Tuning a nanobody against a putative XRE family transcriptional regulator

The target is putative XRE family transcriptional regulator 1: MTKTTMTTSSKGESKMNAKGKTIKKLRKYRLDRGLTIYSLADKLGVNFSTVSYWETGEKFPRRQKLEELEDLFDVGYRELFKDLTQEEIEELDRYKNVENKRVDE

The starting nanobody, numbered sequentially along its chain: QVQLQESGGGLVQAGGSLRLSCAASGSNLSSYILGWYRQAPGKEREFVAGIISRGSTDYADSVKGRFTISRDNDTVYLQMNSLKPEDTAVYYCAAINLYLGFGGGDADYWGQGTQVTVSS

Every structure and binding outcome here is computed rather than measured.

Q: The first design changes the nanobody's serine 31 to leucine, leucine 100 to glycine and aspartate 106 to glutamate. Ser31 has no steady partner, Leu100 meets target Lys96 and Arg27, and Asp106 grazes target Lys19. Does predicted affinity rise?

A: Yes, greatly, and this becomes the parent sequence. The pose shifts: Gly100's backbone hydrogen-bonds to target Arg30, Glu106 forms salt bridges with target Lys21 and Arg27, and Leu31 brushes target Val103. Glutamate's reach and glycine's flexibility may both help, but their effects cannot be separated.

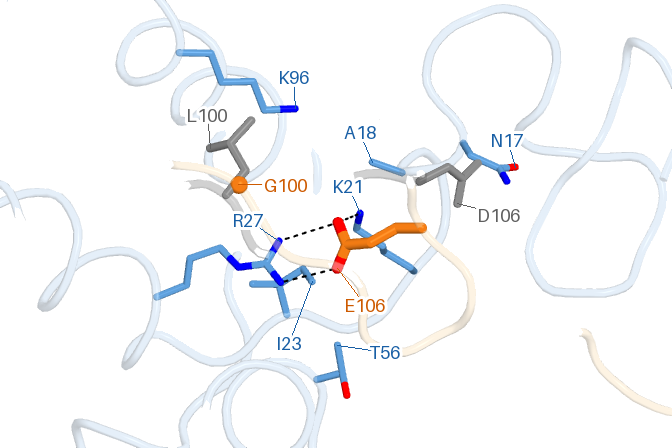
Leucine 100 to glycine and aspartate 106 to glutamate, with old side chains gray, new ones orange, and target residues including Lys21, Arg27 and Lys96 blue. In every panel, a dashed line is a polar contact in that particular model; the discussion ignores those that don't recur across predictions.

Q: Binder Asn97 rests on target Lys96, and binder Tyr99 on target Leu31, Leu35, Thr36, Tyr95 and Lys101. Do asparagine 97 to aspartate and tyrosine 99 to glutamate strengthen or weaken binding?

A: They are predicted to weaken it severely, so the parent stays. No reliable pose emerges, perhaps because a carboxylate suits the leucine patch poorly.

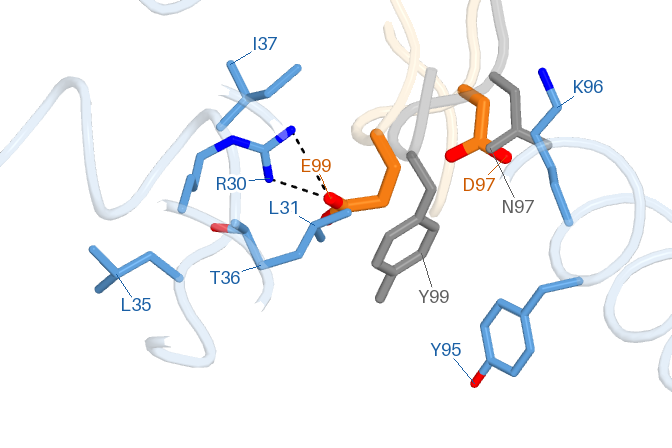
Asparagine 97 to aspartate and tyrosine 99 to glutamate, near target Leu31, Leu35 and Lys96.

Q: What follows from isoleucine 51 to phenylalanine, serine 56 to asparagine and alanine 107 to leucine? Ile51 skims target Phe48, Ser56 lies against target Tyr38, and Ala107 has no regular contact.

A: Much reduced predicted binding, and the mutations are dropped. The complex becomes uncertain, and these modest contacts do not explain why.

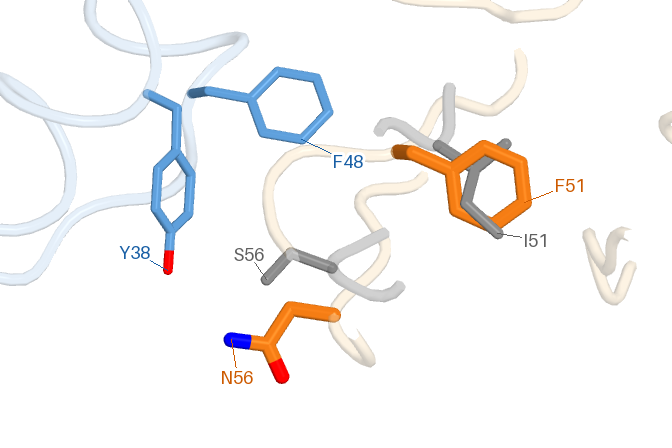
Isoleucine 51 to phenylalanine and serine 56 to asparagine, overlaid on the parent's pose by target Tyr38 and Phe48.

Q: Binder Gly104 hydrogen-bonds through its backbone to target Glu58. Is glycine 104 to proline a gain, a loss or neutral?

A: Neutral in the prediction, so glycine stays. Proline packs against Glu58 instead, while binder Glu106 loses its bridge to target Lys21. The loop seems to tolerate stiffening here without profiting.

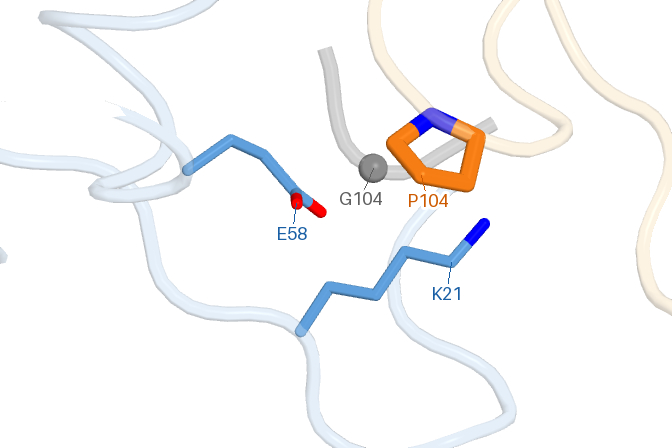
Glycine 104 to proline, with target Lys21 and Glu58.

Q: Binder Leu31 only grazes target Val103, while binder Phe102 covers target Ile37, Phe48, Ser49 and Ser52. Which way does binding move with leucine 31 to phenylalanine and phenylalanine 102 to isoleucine?

A: Upward: predicted binding improves, and both enter the parent sequence. Phe31 spreads over target Val98, Lys101, Arg102 and Val103. Ile102 sits against target Phe48, Ser49 and Tyr53, keeping a backbone hydrogen bond to Ser52. The broader surface at 31, the branched shape at 102, or both could be responsible.

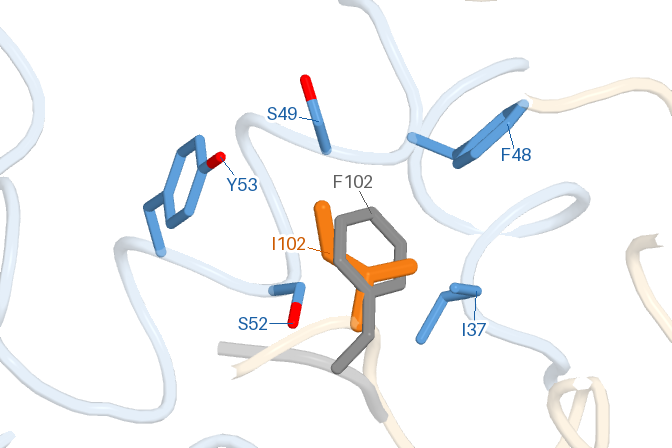
Phenylalanine 102 to isoleucine, among target Ile37, Phe48, Ser49, Ser52 and Tyr53.

Q: Neither Gly105 nor Tyr109 of the binder steadily touches the target. Glycine 105 to arginine with tyrosine 109 to lysine: keep, cut or indifferent?

A: Cut; modelled binding worsens sharply, with no dependable pose. Added positive charge may be unwelcome near the target's basic residues, or the loop may change shape.

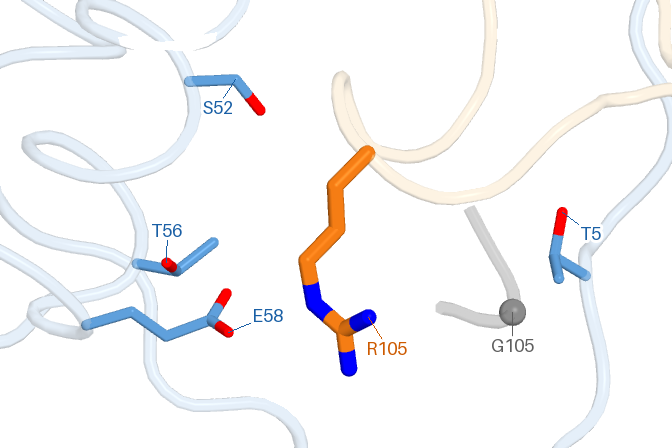
Glycine 105 to arginine, laid onto the parent's pose near target Ser52, Thr56 and Glu58.

Q: Binder Tyr99 lies across target Leu31, Leu35, Thr36 and Lys101. Is tyrosine 99 to serine a gain-of-affinity mutation?

A: No, predicted affinity falls steeply, and tyrosine stays. The nanobody cannot be placed with confidence. Serine retains a hydroxyl but is probably too small to cover the leucines.

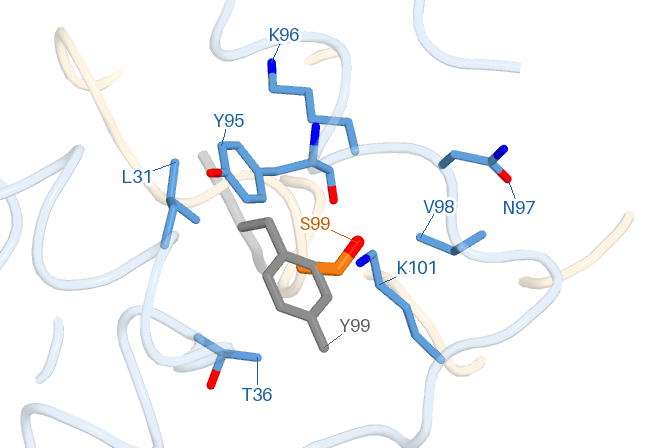
Tyrosine 99 to serine, on the parent's pose beside target Leu31, Thr36 and Lys101.

Q: At that same patch, is tyrosine 99 to phenylalanine expected to strengthen or weaken binding?

A: It is expected to weaken it, though less drastically, and the parent stands. Phe99 still covers target Leu31, Leu35 and Thr36 and gains target Arg30 and Glu99, but leaves Lys101. Binder Asn28 and Phe31 also lose target Val98. The ring seems to do much of the work, with the hydroxyl perhaps helping to position it.

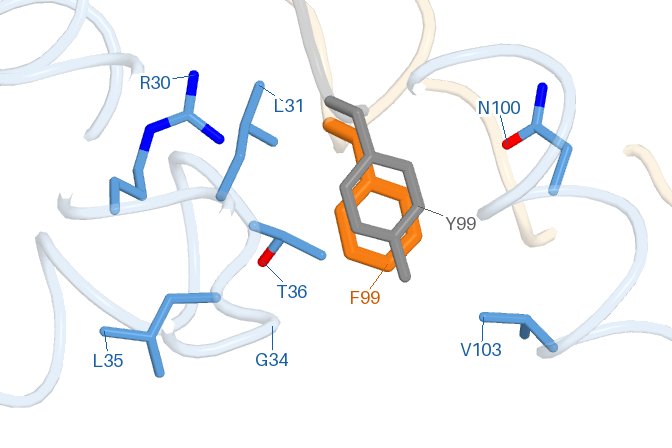
Tyrosine 99 to phenylalanine, with target Arg30, Leu31, Leu35 and Thr36.

Q: What is the consequence of isoleucine 52 to leucine, tyrosine 99 to glutamine and glycine 105 to glutamine? Ile52 leans on target Tyr38, Tyr99 covers the leucine patch, and Gly105 has no steady partner.

A: Greatly reduced computed binding, so none is retained. No trustworthy pose appears. Losing the ring at 99 is a likely cause, though the other mutations may contribute.

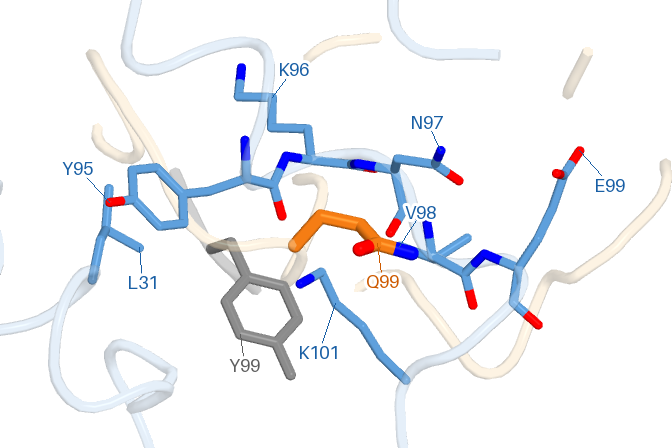
Tyrosine 99 to glutamine, superimposed on the parent's pose near target Leu31, Tyr95 and Lys101.

Q: Binder Arg54 brushes target Asp104, binder Asp58 hydrogen-bonds to target Asn47 and Ser49, and binder Asn97 to the backbone of target Lys96. Taken together, are arginine 54 to glutamine, aspartate 58 to lysine and asparagine 97 to isoleucine a gain, a loss or neutral?

A: A large predicted loss, and the design is discarded. Its placement is unresolved, plausibly because lysine cannot accept aspartate's hydrogen bonds and isoleucine's side chain forms none.

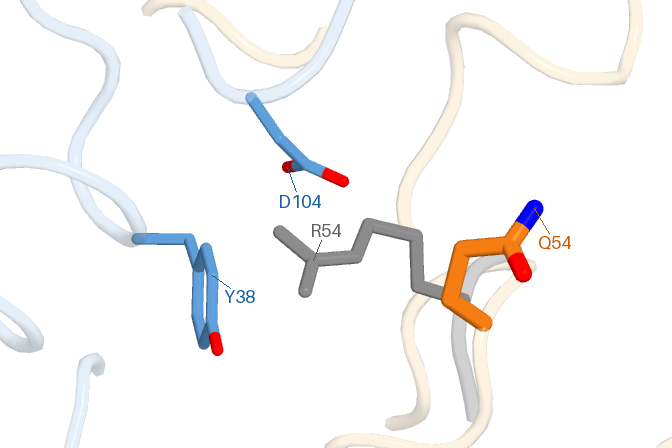
Arginine 54 to glutamine, on the parent's pose with target Tyr38 and Asp104.

Q: Binder Ile33 nestles against target Ile37 and Phe48. In which direction does isoleucine 33 to alanine take binding?

A: Far downward in the prediction, so isoleucine remains. There is no convincing pose; a lone methyl group probably leaves this hydrophobic contact unfilled.

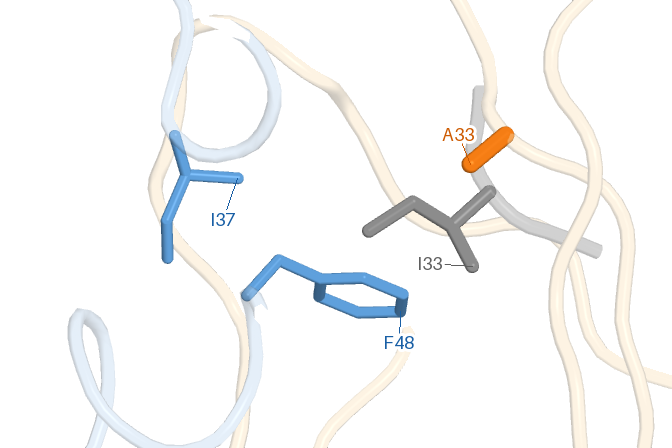
Isoleucine 33 to alanine, beside target Ile37 and Phe48.

Q: Binder Ile102 touches target Phe48, Ser49 and Tyr53. What is the call on isoleucine 102 to tyrosine?

A: Cut; predicted binding is much worse. The backbone bond to target Ser52 survives, but the packing disappears, and binder Tyr99 loses target Leu35. Since phenylalanine packs here in earlier designs, the added hydroxyl may be more troublesome than the ring.

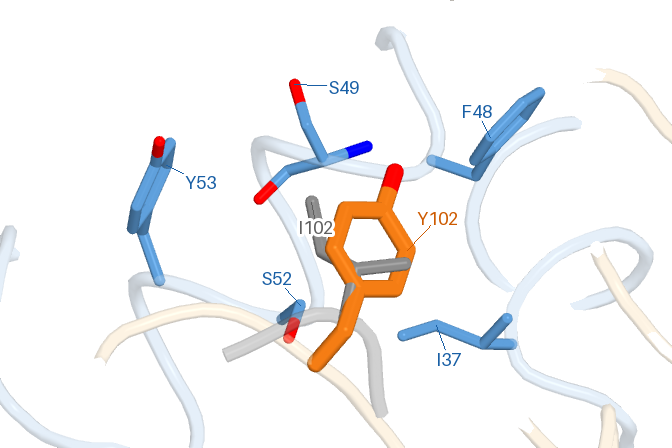
Isoleucine 102 to tyrosine, with target Phe48, Ser49, Ser52 and Tyr53.

Q: Binder Ser30 just reaches target Val103, and binder Gly100 bonds through its backbone to target Arg30. Do serine 30 to aspartate and glycine 100 to tyrosine raise affinity?

A: No, computed affinity drops heavily, and the parent is unchanged. Asp30 has no steady partner. Tyr100 gives up Arg30 for target Arg27, Leu92, Asp93 and Lys96, while binder Phe31 and Ile102 lose some packing. Bulk at 100 may win local contacts at the expense of the overall fit.

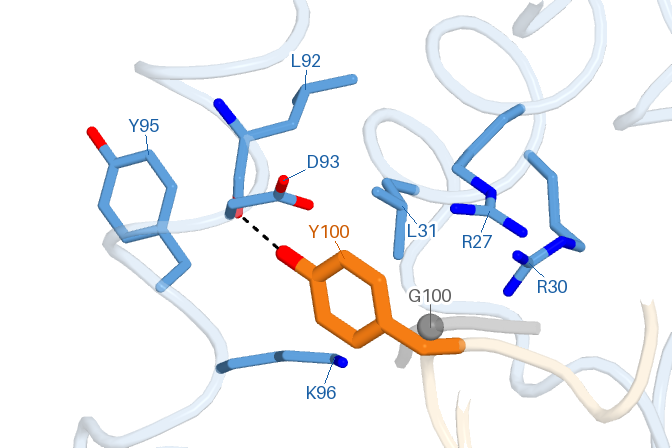
Glycine 100 to tyrosine, among target Arg27, Arg30, Leu92, Asp93 and Lys96.

Q: Binder Asn97 presses against target Lys96 and hydrogen-bonds to its backbone. Does asparagine 97 to lysine strengthen or weaken binding?

A: It is predicted to weaken it greatly and is set aside. No clear pose remains, possibly because the hydrogen bond gives way to repulsion between lysines.

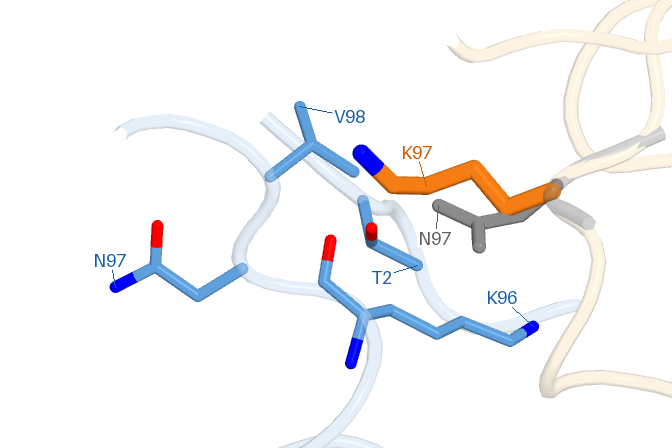
Asparagine 97 to lysine, overlaid on the parent's pose near target Lys96 and Val98.

Q: What comes of phenylalanine 31 to isoleucine, leucine 98 to isoleucine and glycine 101 to arginine? Phe31 lies along the target's Val98 to Val103 stretch, Leu98 meets target Thr36 and Ile37, and Gly101 skims target Arg27, Ile37 and Ser52.

A: Sharply reduced predicted binding, so the parent holds. The pose is too uncertain to read, but arginine may crowd a tight space beside target Arg27.

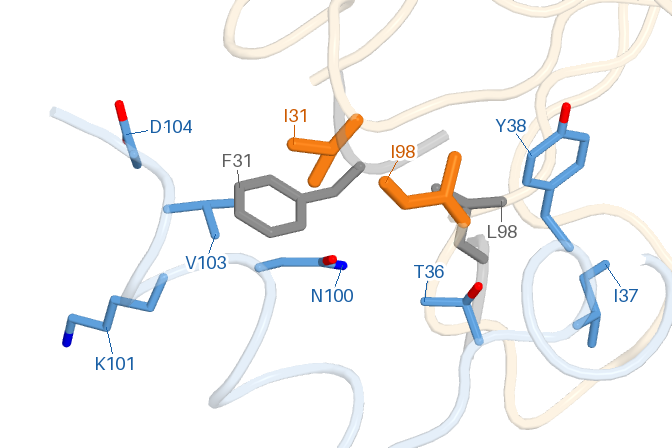
Phenylalanine 31 to isoleucine and leucine 98 to isoleucine, with target Thr36, Ile37, Lys101 and Val103.

Q: Binder Leu98 rests on target Thr36 and shares a backbone hydrogen bond with target Ile37. Leucine 98 to proline: keep, cut or indifferent?

A: Keep; predicted binding improves. Pro98 preserves both contacts and adds target Tyr38. Binder Ile33 also reaches Tyr38, and binder Arg54 forms a salt bridge with target Asp42, although a few contacts elsewhere lapse. Proline's carbonyl can still accept a hydrogen bond, and its ring may hold the loop in a suitable shape.

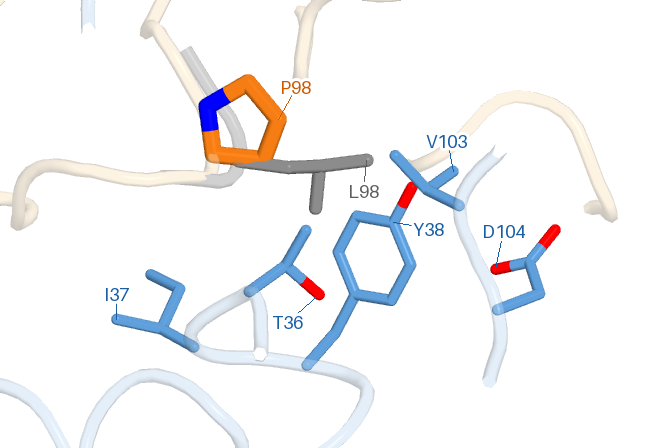
Leucine 98 to proline, beside target Thr36, Ile37 and Tyr38.

That design is the best overall, with far better predicted binding than the start. It carries Phe31, Pro98, Gly100, Ile102 and Glu106: QVQLQESGGGLVQAGGSLRLSCAASGSNLSFYILGWYRQAPGKEREFVAGIISRGSTDYADSVKGRFTISRDNDTVYLQMNSLKPEDTAVYYCAAINPYGGIGGGEADYWGQGTQVTVSS

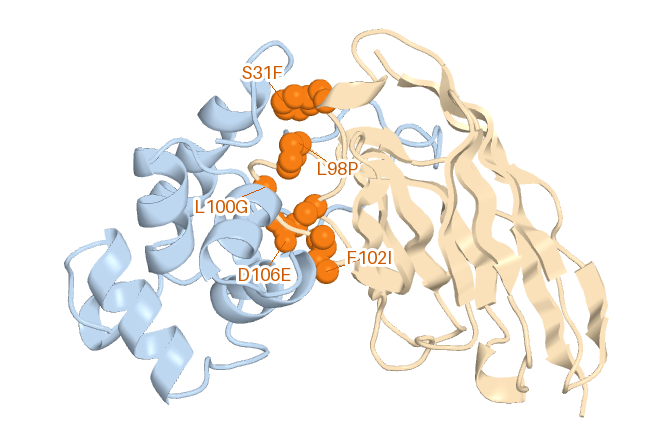
The final complex, with the target pale blue, the binder pale orange and side chains that differ from the start as orange spheres.

The predictions favor a binder that covers the target's Ile37, Tyr38 and Phe48 surface with compact hydrophobic side chains: isoleucine at 33 and 102, and proline at 98. They also favor tyrosine at binder position 99, over target Leu31 and Leu35. Around this core, binder Asp58 suits target Ser49, and Asn97 is preferred to lysine. Binder Phe31 against target Val98, Gly100 by target Arg30 and Glu106 paired with target Arg27 all belong to improved designs, though none is tested alone.

The predictions argue against shrinking binder position 33, removing the ring or hydroxyl at 99, and placing tyrosine at 102. More tentatively, since the mutations come in groups, they disfavor reversing the charge at 58 and putting large side chains in place of glycines 100, 101 and 105.